Side-chain changes in a minibinder for a Streptomyces recombinase

The target was a tyrosine-type recombinase/integrase from Streptomyces.

Target sequence: MDTAHLGMSEEDVAVLLADNSQPLGQRTLWRLLYESDVRIDELLALDVPDVRLVERVLAVSESKDGPCEVDISEAAANDLALIIAGRSAGPVFTLPDGTRLSRERAHAAFRKATGKSLHAMRYNGRLALAHMVPPAA

Starting minibinder: MERIRELVRRLRAARTREEKEALVREIVAEYENSSPEEQEKFAGLVDLIPLLRAVDVGEEILLRALMDEIERQLDAQ

This is the structural model for those sequences.
């Protein structure tokens, strides 16, 4: 089976991420899945202190090899700044009532918006990330 | 909503805390005084209004993110 058709094209992702009918928190989650190798459960477990906005880094606490830091794009950092909105604590990704967004609800929101599984974002994100040239340090 | 775009441009250029605070208030007021039809068309701004009301204009990252997101929402129309 050709795995390329299991994902979304870069153009489809760009349209989805720009769709203002979708909540910003969901779009931010989708961007991070597309742009990074972080798993959905790791993203949903993030608390505000885990996000280093100035450095554009996520501190992921339960990776395979223990805690690690993950670089994120400027766009992802800006989206995170909006959803964090100056908070110092609590979950990064929330329902409207402030409680932590569940994996089941994240999957349901993506399927409702696209008709696809969230795995489609991760598959194409790995390919897109492999394409990118990191900024010179 | 072209007035909001102009206000954001002025906000990016503002030099003092007082100018920034005044422009933020003007952006909020412009959205809130617009017709229900305009508010519905630009519904993506609705979630930004509480953030604009509460923002400390000295939080440079958040303020820039708000300005960028407002412009993206306006450009999407």
């Amino acid at each position: 089976m050709d795995t390329a058709h299991l994902g979304m094209s870069e153009e489809d992702v760009a349209v989805l991420l720009a769709d203002n009918s979708q909540p910003l928190g969901q779009r931010t989650l989708w961007r991070l899945l597309y742009e990074s190798d972080v798993r959905i459960d790791e993203l949903l477990a993030l608390d505000v202190p885990d996000v280093r906005l100035v450095e554009r880094v996520l501190a992921v606490s339960e990776s395979k090899d223990g805690p690690c830091e993950v670089d994120i794009s400027e766009a992802a950092a800006n989206d995170l700044a909006l959803i964090i909105a100056g908070r110092s604590a609590g979950p990064v990704f929330t329902l409207p009532d402030g409680t932590r967004l569940s994996r089941e609800r994240a999957h349901a929101a993506f399927r409702k918006a696209t008709g696809k599984s969230l795995h489609a974002m991760r598959y194409n994100g790995r390919l897109a990330l492999a394409h990118m040239v990191p900024p010179a340090a | 909503m072209e007035r909001i775009r102009e206000l954001v441009r002025r906000l990016r250029a503002a030099r003092t805390r007082e100018e920034k605070e005044a422009l933020v208030r003007e952006i909020v007021a412009e959205y809130e005084n617009s017709s229900p039809e305009e508010q519905e068309k630009f519904a993506g701004l609705v979630d930004l209004i509480p953030l604009l009301r509460a923002v400390d204009v000295g939080e440079e990252i958040l303020l820039r993110a708000l300005m960028d997101e407002i412009e993206r929402q306006l450009d999407a129309q």

All structures and effects on binding described here came from computer prediction, and none was measured in a laboratory.

The first candidate carried Val28Ile, in the binder's second helix. Binding after this change was predicted to be weaker. Val28 had made no lasting contact with the target, yet with isoleucine the binder could not be placed reliably. The contacts did not explain the loss, and the starting sequence remained the working design.

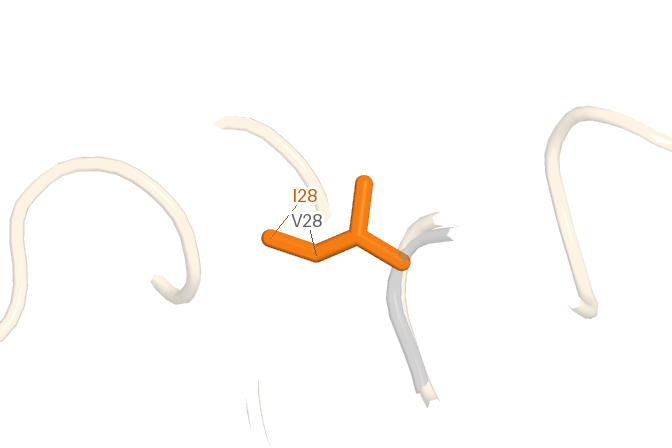
Val28Ile is overlaid on the earlier pose, with the old side chain gray and the new one orange; target residues, blue in close-ups, are too distant to appear. Each close-up shows one of several predicted models, with close polar atoms joined by dashes; the description keeps to bonds found in a majority of the models.

With Ile61Met, in helix 5, the modelled complex held together less tightly than that of the working design. Ile61 had rested against the target's Leu53 and Val54, whereas the variant had no dependable pose. A branched, fairly rigid side chain may have fitted this hydrophobic patch better than flexible methionine.

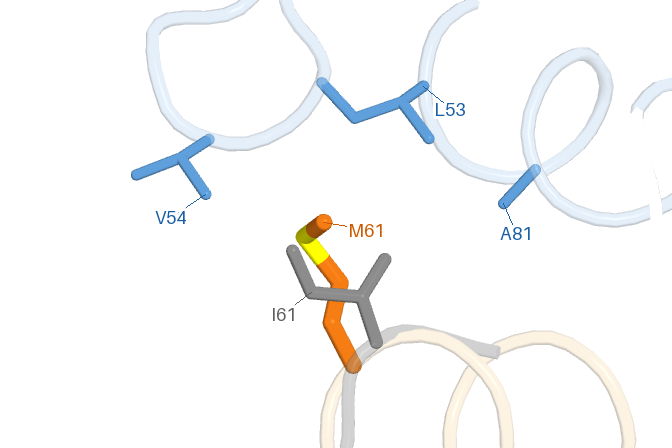
Ile61Met is overlaid on the earlier pose beside target Leu53, Val54 and Ala81.

Arg64Asn, also in helix 5, undermined the predicted interaction. The change shortened the side chain and removed a positive charge, but Arg64 had no regular partner on the target, so no lost contact accounted for the binder's now uncertain placement.

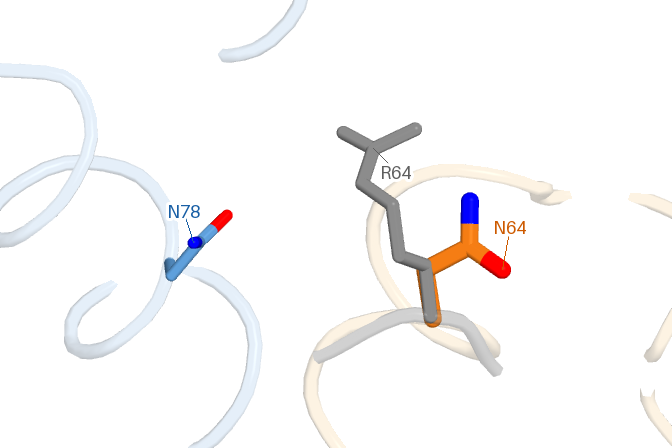
Arg64Asn is shown with target Asn78.

Following Arg64Ser/Gln73Tyr, both in helix 5, the binder was expected to bind more weakly. Gln73 had lain against the target's Asn20 and hydrogen-bonded to it, and the variant settled into no clear position. A bulky ring may have suited that polar spot poorly, although the change at 64 could equally have been responsible.

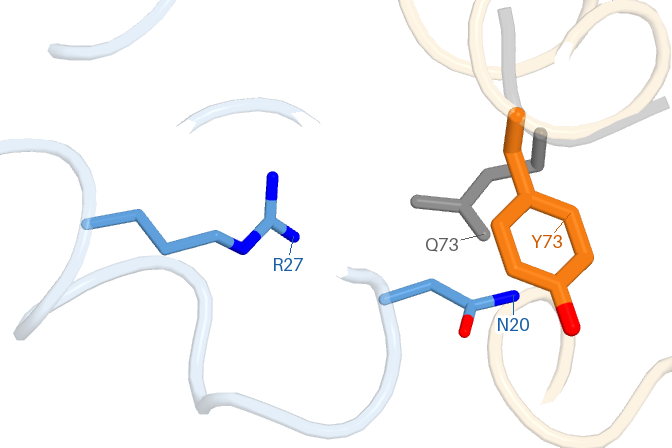
Gln73Tyr is overlaid on the earlier pose near target Asn20 and Arg27.

Predicted affinity for the Glu69Asp variant went down. In helix 5, Glu69 had touched the target's Leu82 while lying near the similarly charged Asp79. Aspartate kept the charge with one methylene fewer, perhaps too short to maintain the packing, but there was no reliable pose in which to check.

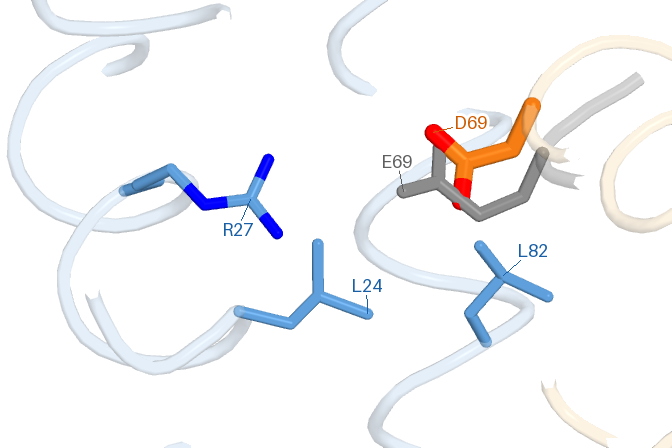
Glu69Asp is overlaid on the earlier pose with target Leu24, Arg27 and Leu82.

Binding after Asp47Glu, in helix 4, was computed to be stronger. Asp47 had lacked a stable contact, while glutamate hydrogen-bonded to the backbone of the target's Leu24. The extra methylene probably brought the carboxylate within reach. Elsewhere, the hydrogen bond to target Asn20 passed from the binder's Gln73 to its Arg72, which also came close to the positive charge of target Arg27. This candidate became the working design.

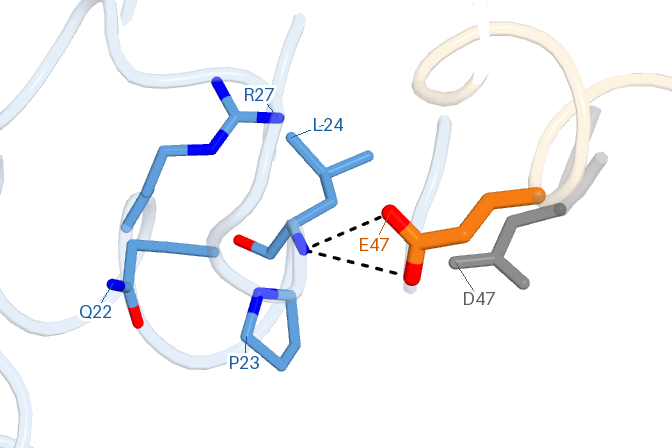
Asp47Glu is shown with target Gln22, Pro23, Leu24 and Arg27.

The Leu62Tyr/Asp68Asn variant, changed twice in helix 5, was predicted to form a looser complex than the working design. Tyrosine lay against the target's Leu82 and Ala85 just as leucine had, and asparagine kept aspartate's hydrogen bond to target Asn78. With the same partners before and after, the contacts alone could not say which change was costly.

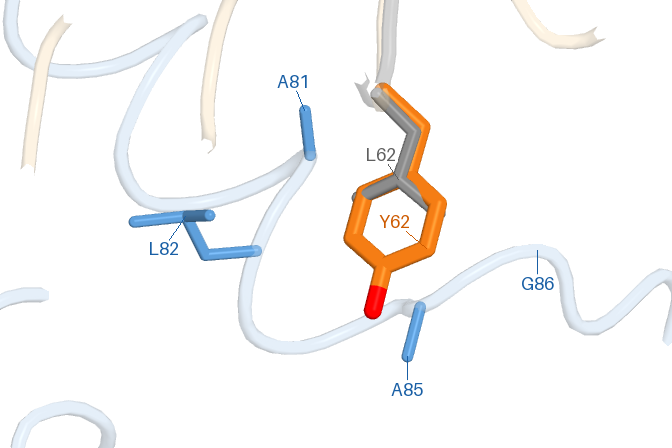
Leu62Tyr is shown with target Ala81, Leu82, Ala85 and Gly86.

Glu47Trp severely undermined the modelled interaction. The glutamate that had bonded to the backbone of target Leu24 was gone, and no convincing arrangement of the complex emerged. A large indole ring cannot accept hydrogen bonds as a carboxylate does, which plausibly contributed.

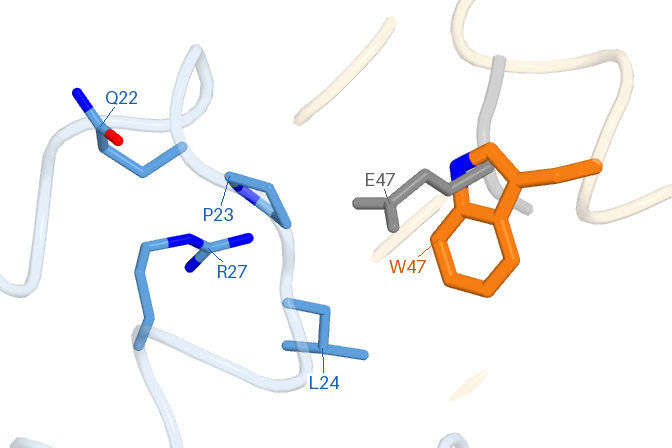
Glu47Trp is shown with target Gln22, Pro23, Leu24 and Arg27.

Following Ile61Lys, the binder was predicted to hold the target far more weakly. Its position became uncertain, as it had with methionine. Setting a charge against the target's Leu53 and Val54 would probably strip water from it without supplying a partner, a poor trade for isoleucine's hydrophobic packing.

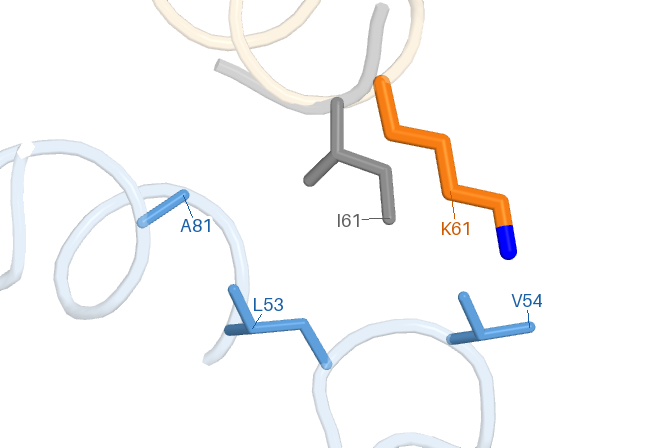
Ile61Lys is overlaid on the earlier pose beside target Leu53, Val54 and Ala81.

Predicted affinity for Asp68Asn alone went up sharply. Both acid and amide hydrogen-bonded to the target's Asn78, while the binder's Glu47 gained packing against target Leu24. A neutral amide may have been cheaper to bury, though the contacts explained little of so large a gain. Because Leu62Tyr/Asp68Asn had been made from the same parent, its loss could now be traced to tyrosine, perhaps too bulky for position 62. Asn68 joined Glu47 in the working design.

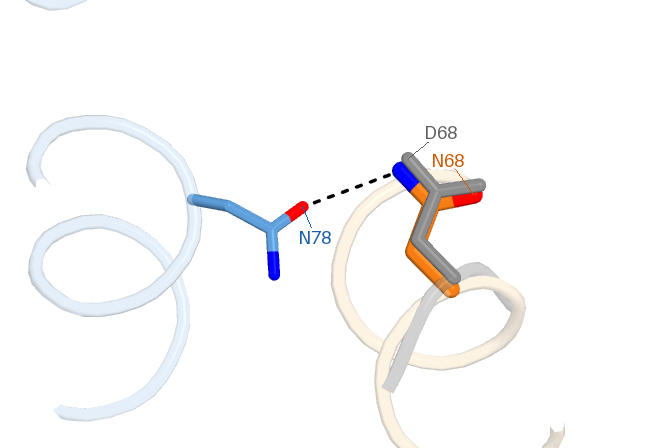
Asp68Asn is shown with target Asn78.

Binding after Leu62Glu/Arg72Met, both in helix 5, was expected to be much weaker. The first change put a charge where leucine had met the target's nonpolar Leu82 and Ala85, and the second removed the group that hydrogen-bonded to target Asn20. Either could have left the binder without a well-defined pose.

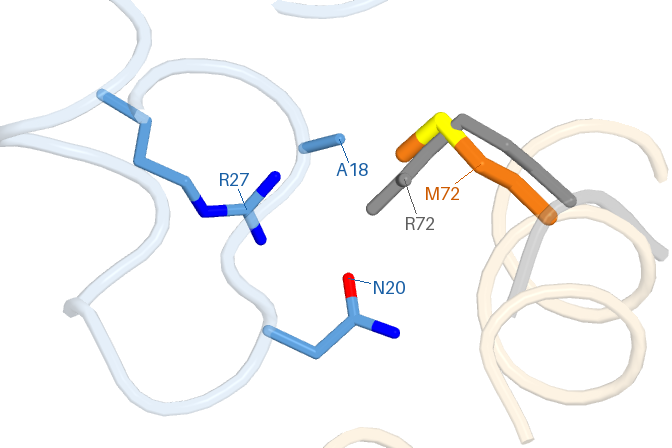
Arg72Met is overlaid on the earlier pose near target Ala18, Asn20 and Arg27.

With Glu59Ser/Glu69Trp, the computed complex was far less tight than that of the working design. Glu59, in a binder loop, had only grazed the target's Gly86. Glu69 by this stage formed a salt bridge with target Arg27 as well as touching target Leu82. Losing that bridge was a plausible cause, but the variant could not be positioned with confidence and neither change was tested alone.

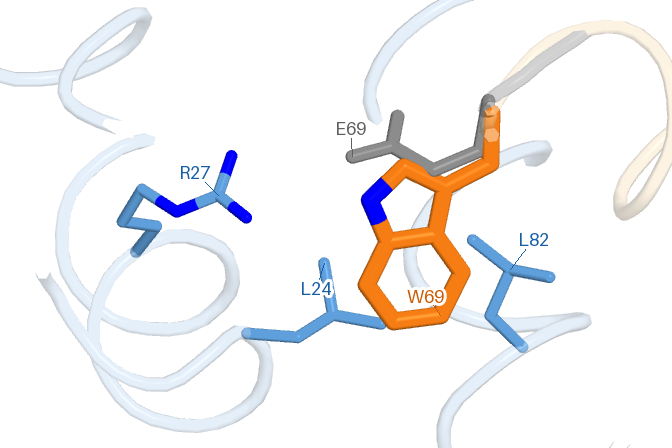
Glu69Trp is overlaid on the earlier pose with target Leu24, Arg27 and Leu82.

Arg17Lys/Gln73Arg left the predicted interaction essentially undisturbed. Position 17, in helix 2, had no consistent target contact with either residue. Arg73 still lay against target Asn20, though near the like charge of target Arg27. The binder's Leu51 lost its contact with target Leu82, and its Asn68 lost the hydrogen bond to target Asn78, which suggested that this bond was dispensable. The working design was kept as it was.

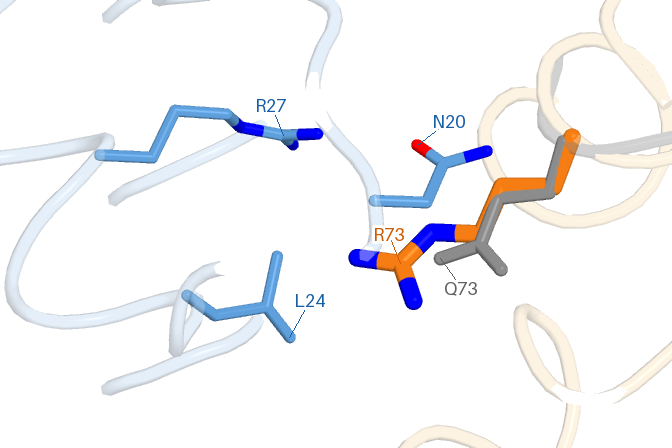
Gln73Arg is shown with target Asn20, Leu24 and Arg27.

Following Glu47Lys/Gln73Thr, the modelled binder bound much more weakly and had no trustworthy pose. Glu47 had nestled against the target's Pro23 and Leu24 and bonded to the latter's backbone, while Gln73 had touched target Asn20. Lysine reversed the charge and could not accept that hydrogen bond, consistent with the other results at 47, but threonine may have contributed too.

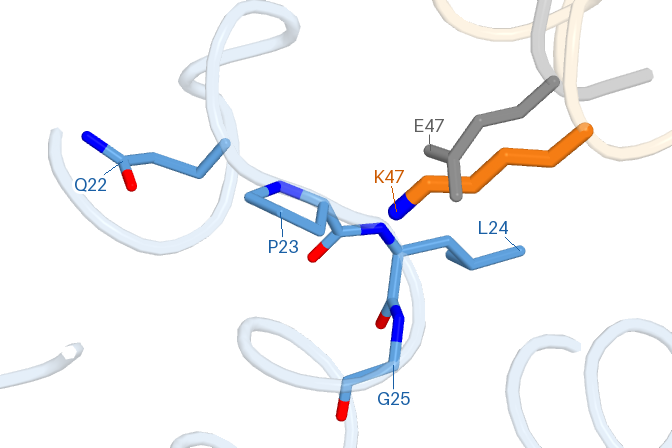
Glu47Lys is overlaid on the earlier pose with target Gln22, Pro23, Leu24 and Gly25.

Predicted affinity for the Glu59Arg variant fell steeply. Glutamate had only brushed the target's Gly86, too little to explain why the arginine variant had no clear binding position. The loop may have favored a negative charge for reasons beyond direct contact.

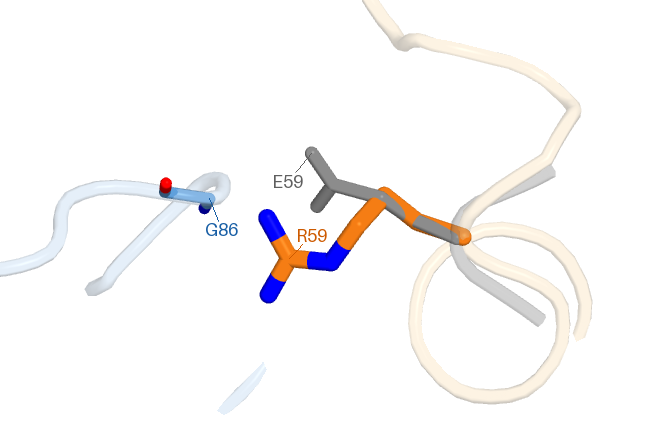
Glu59Arg is overlaid on the earlier pose near target Gly86.

Binding after Gly44Leu/Arg72Val was computed to be far weaker. In helix 4, leucine packed against the target's Asn20, which glycine had scarcely reached, but valine lost arginine's hydrogen bond to that residue and found no replacement. The binder's Glu47 also stopped packing against target Pro23 and Leu24, and its Leu51 left target Leu82. Added bulk at 44 may have displaced helix 4, though its effect could not be separated from the loss of Arg72.

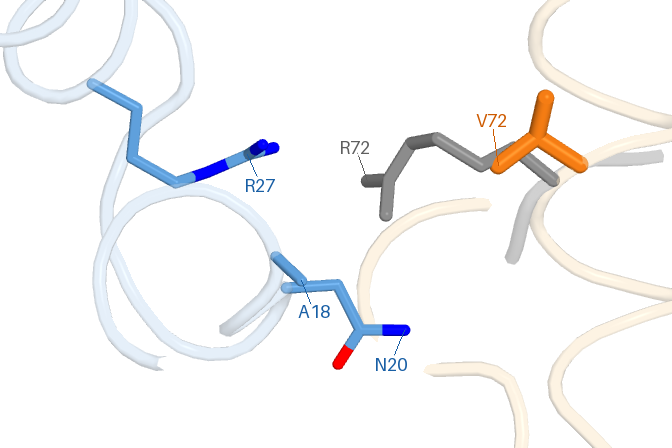
Arg72Val is shown with target Ala18, Asn20 and Arg27.

The Leu51Ile/Glu59Asp variant was predicted to form a tighter complex than the working design. In helix 4, Leu51 had leaned on the target's Leu82, whereas isoleucine met target Ala85. Asp59 kept the negative charge and the glancing contact with target Gly86. Isoleucine's shape may have fitted better, or the shorter acid may have suited the loop. Both changes were carried forward.

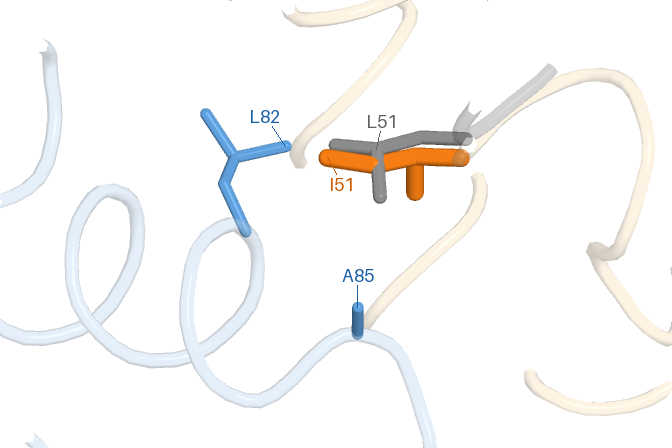
Leu51Ile is shown with target Leu82 and Ala85.

The best design overall was therefore Asp47Glu/Leu51Ile/Glu59Asp/Asp68Asn, with predicted binding far stronger than that of the starting sequence.

Final minibinder: MERIRELVRRLRAARTREEKEALVREIVAEYENSSPEEQEKFAGLVELIPILRAVDVGDEILLRALMNEIERQLDAQ

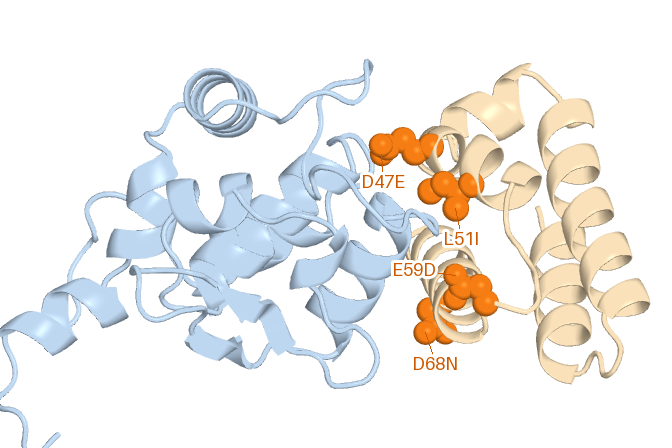
The whole final complex is shown with the target pale blue, the binder pale orange and the side chains that differ from the start as orange spheres.

For this target, the predictions favored a hydrophobic binder face built mainly on helix 5: Ile61 against the target's Leu53 and Val54, and Leu62, Ala65 and Leu66 around the target's Leu82, with Ile51 reaching target Ala85 from helix 4. Around that face they favored glutamate at 47, long enough to reach the backbone of target Leu24, and neutral asparagine over aspartate at 68. The best design also kept Glu69 paired with target Arg27, Arg72 and Gln73 at target Asn20, and an acid at 59.

The predictions disfavored methionine or lysine at 61, tyrosine at 62, a shortened acid at 47 or 69, tryptophan at 47 and arginine at 59. Paired changes argued more tentatively against a charge at 62, lysine at 47, bulk at 44 or 69, and giving up Arg72. They also favored keeping the binder's Val28 and Arg64, although neither had a steady partner on the target.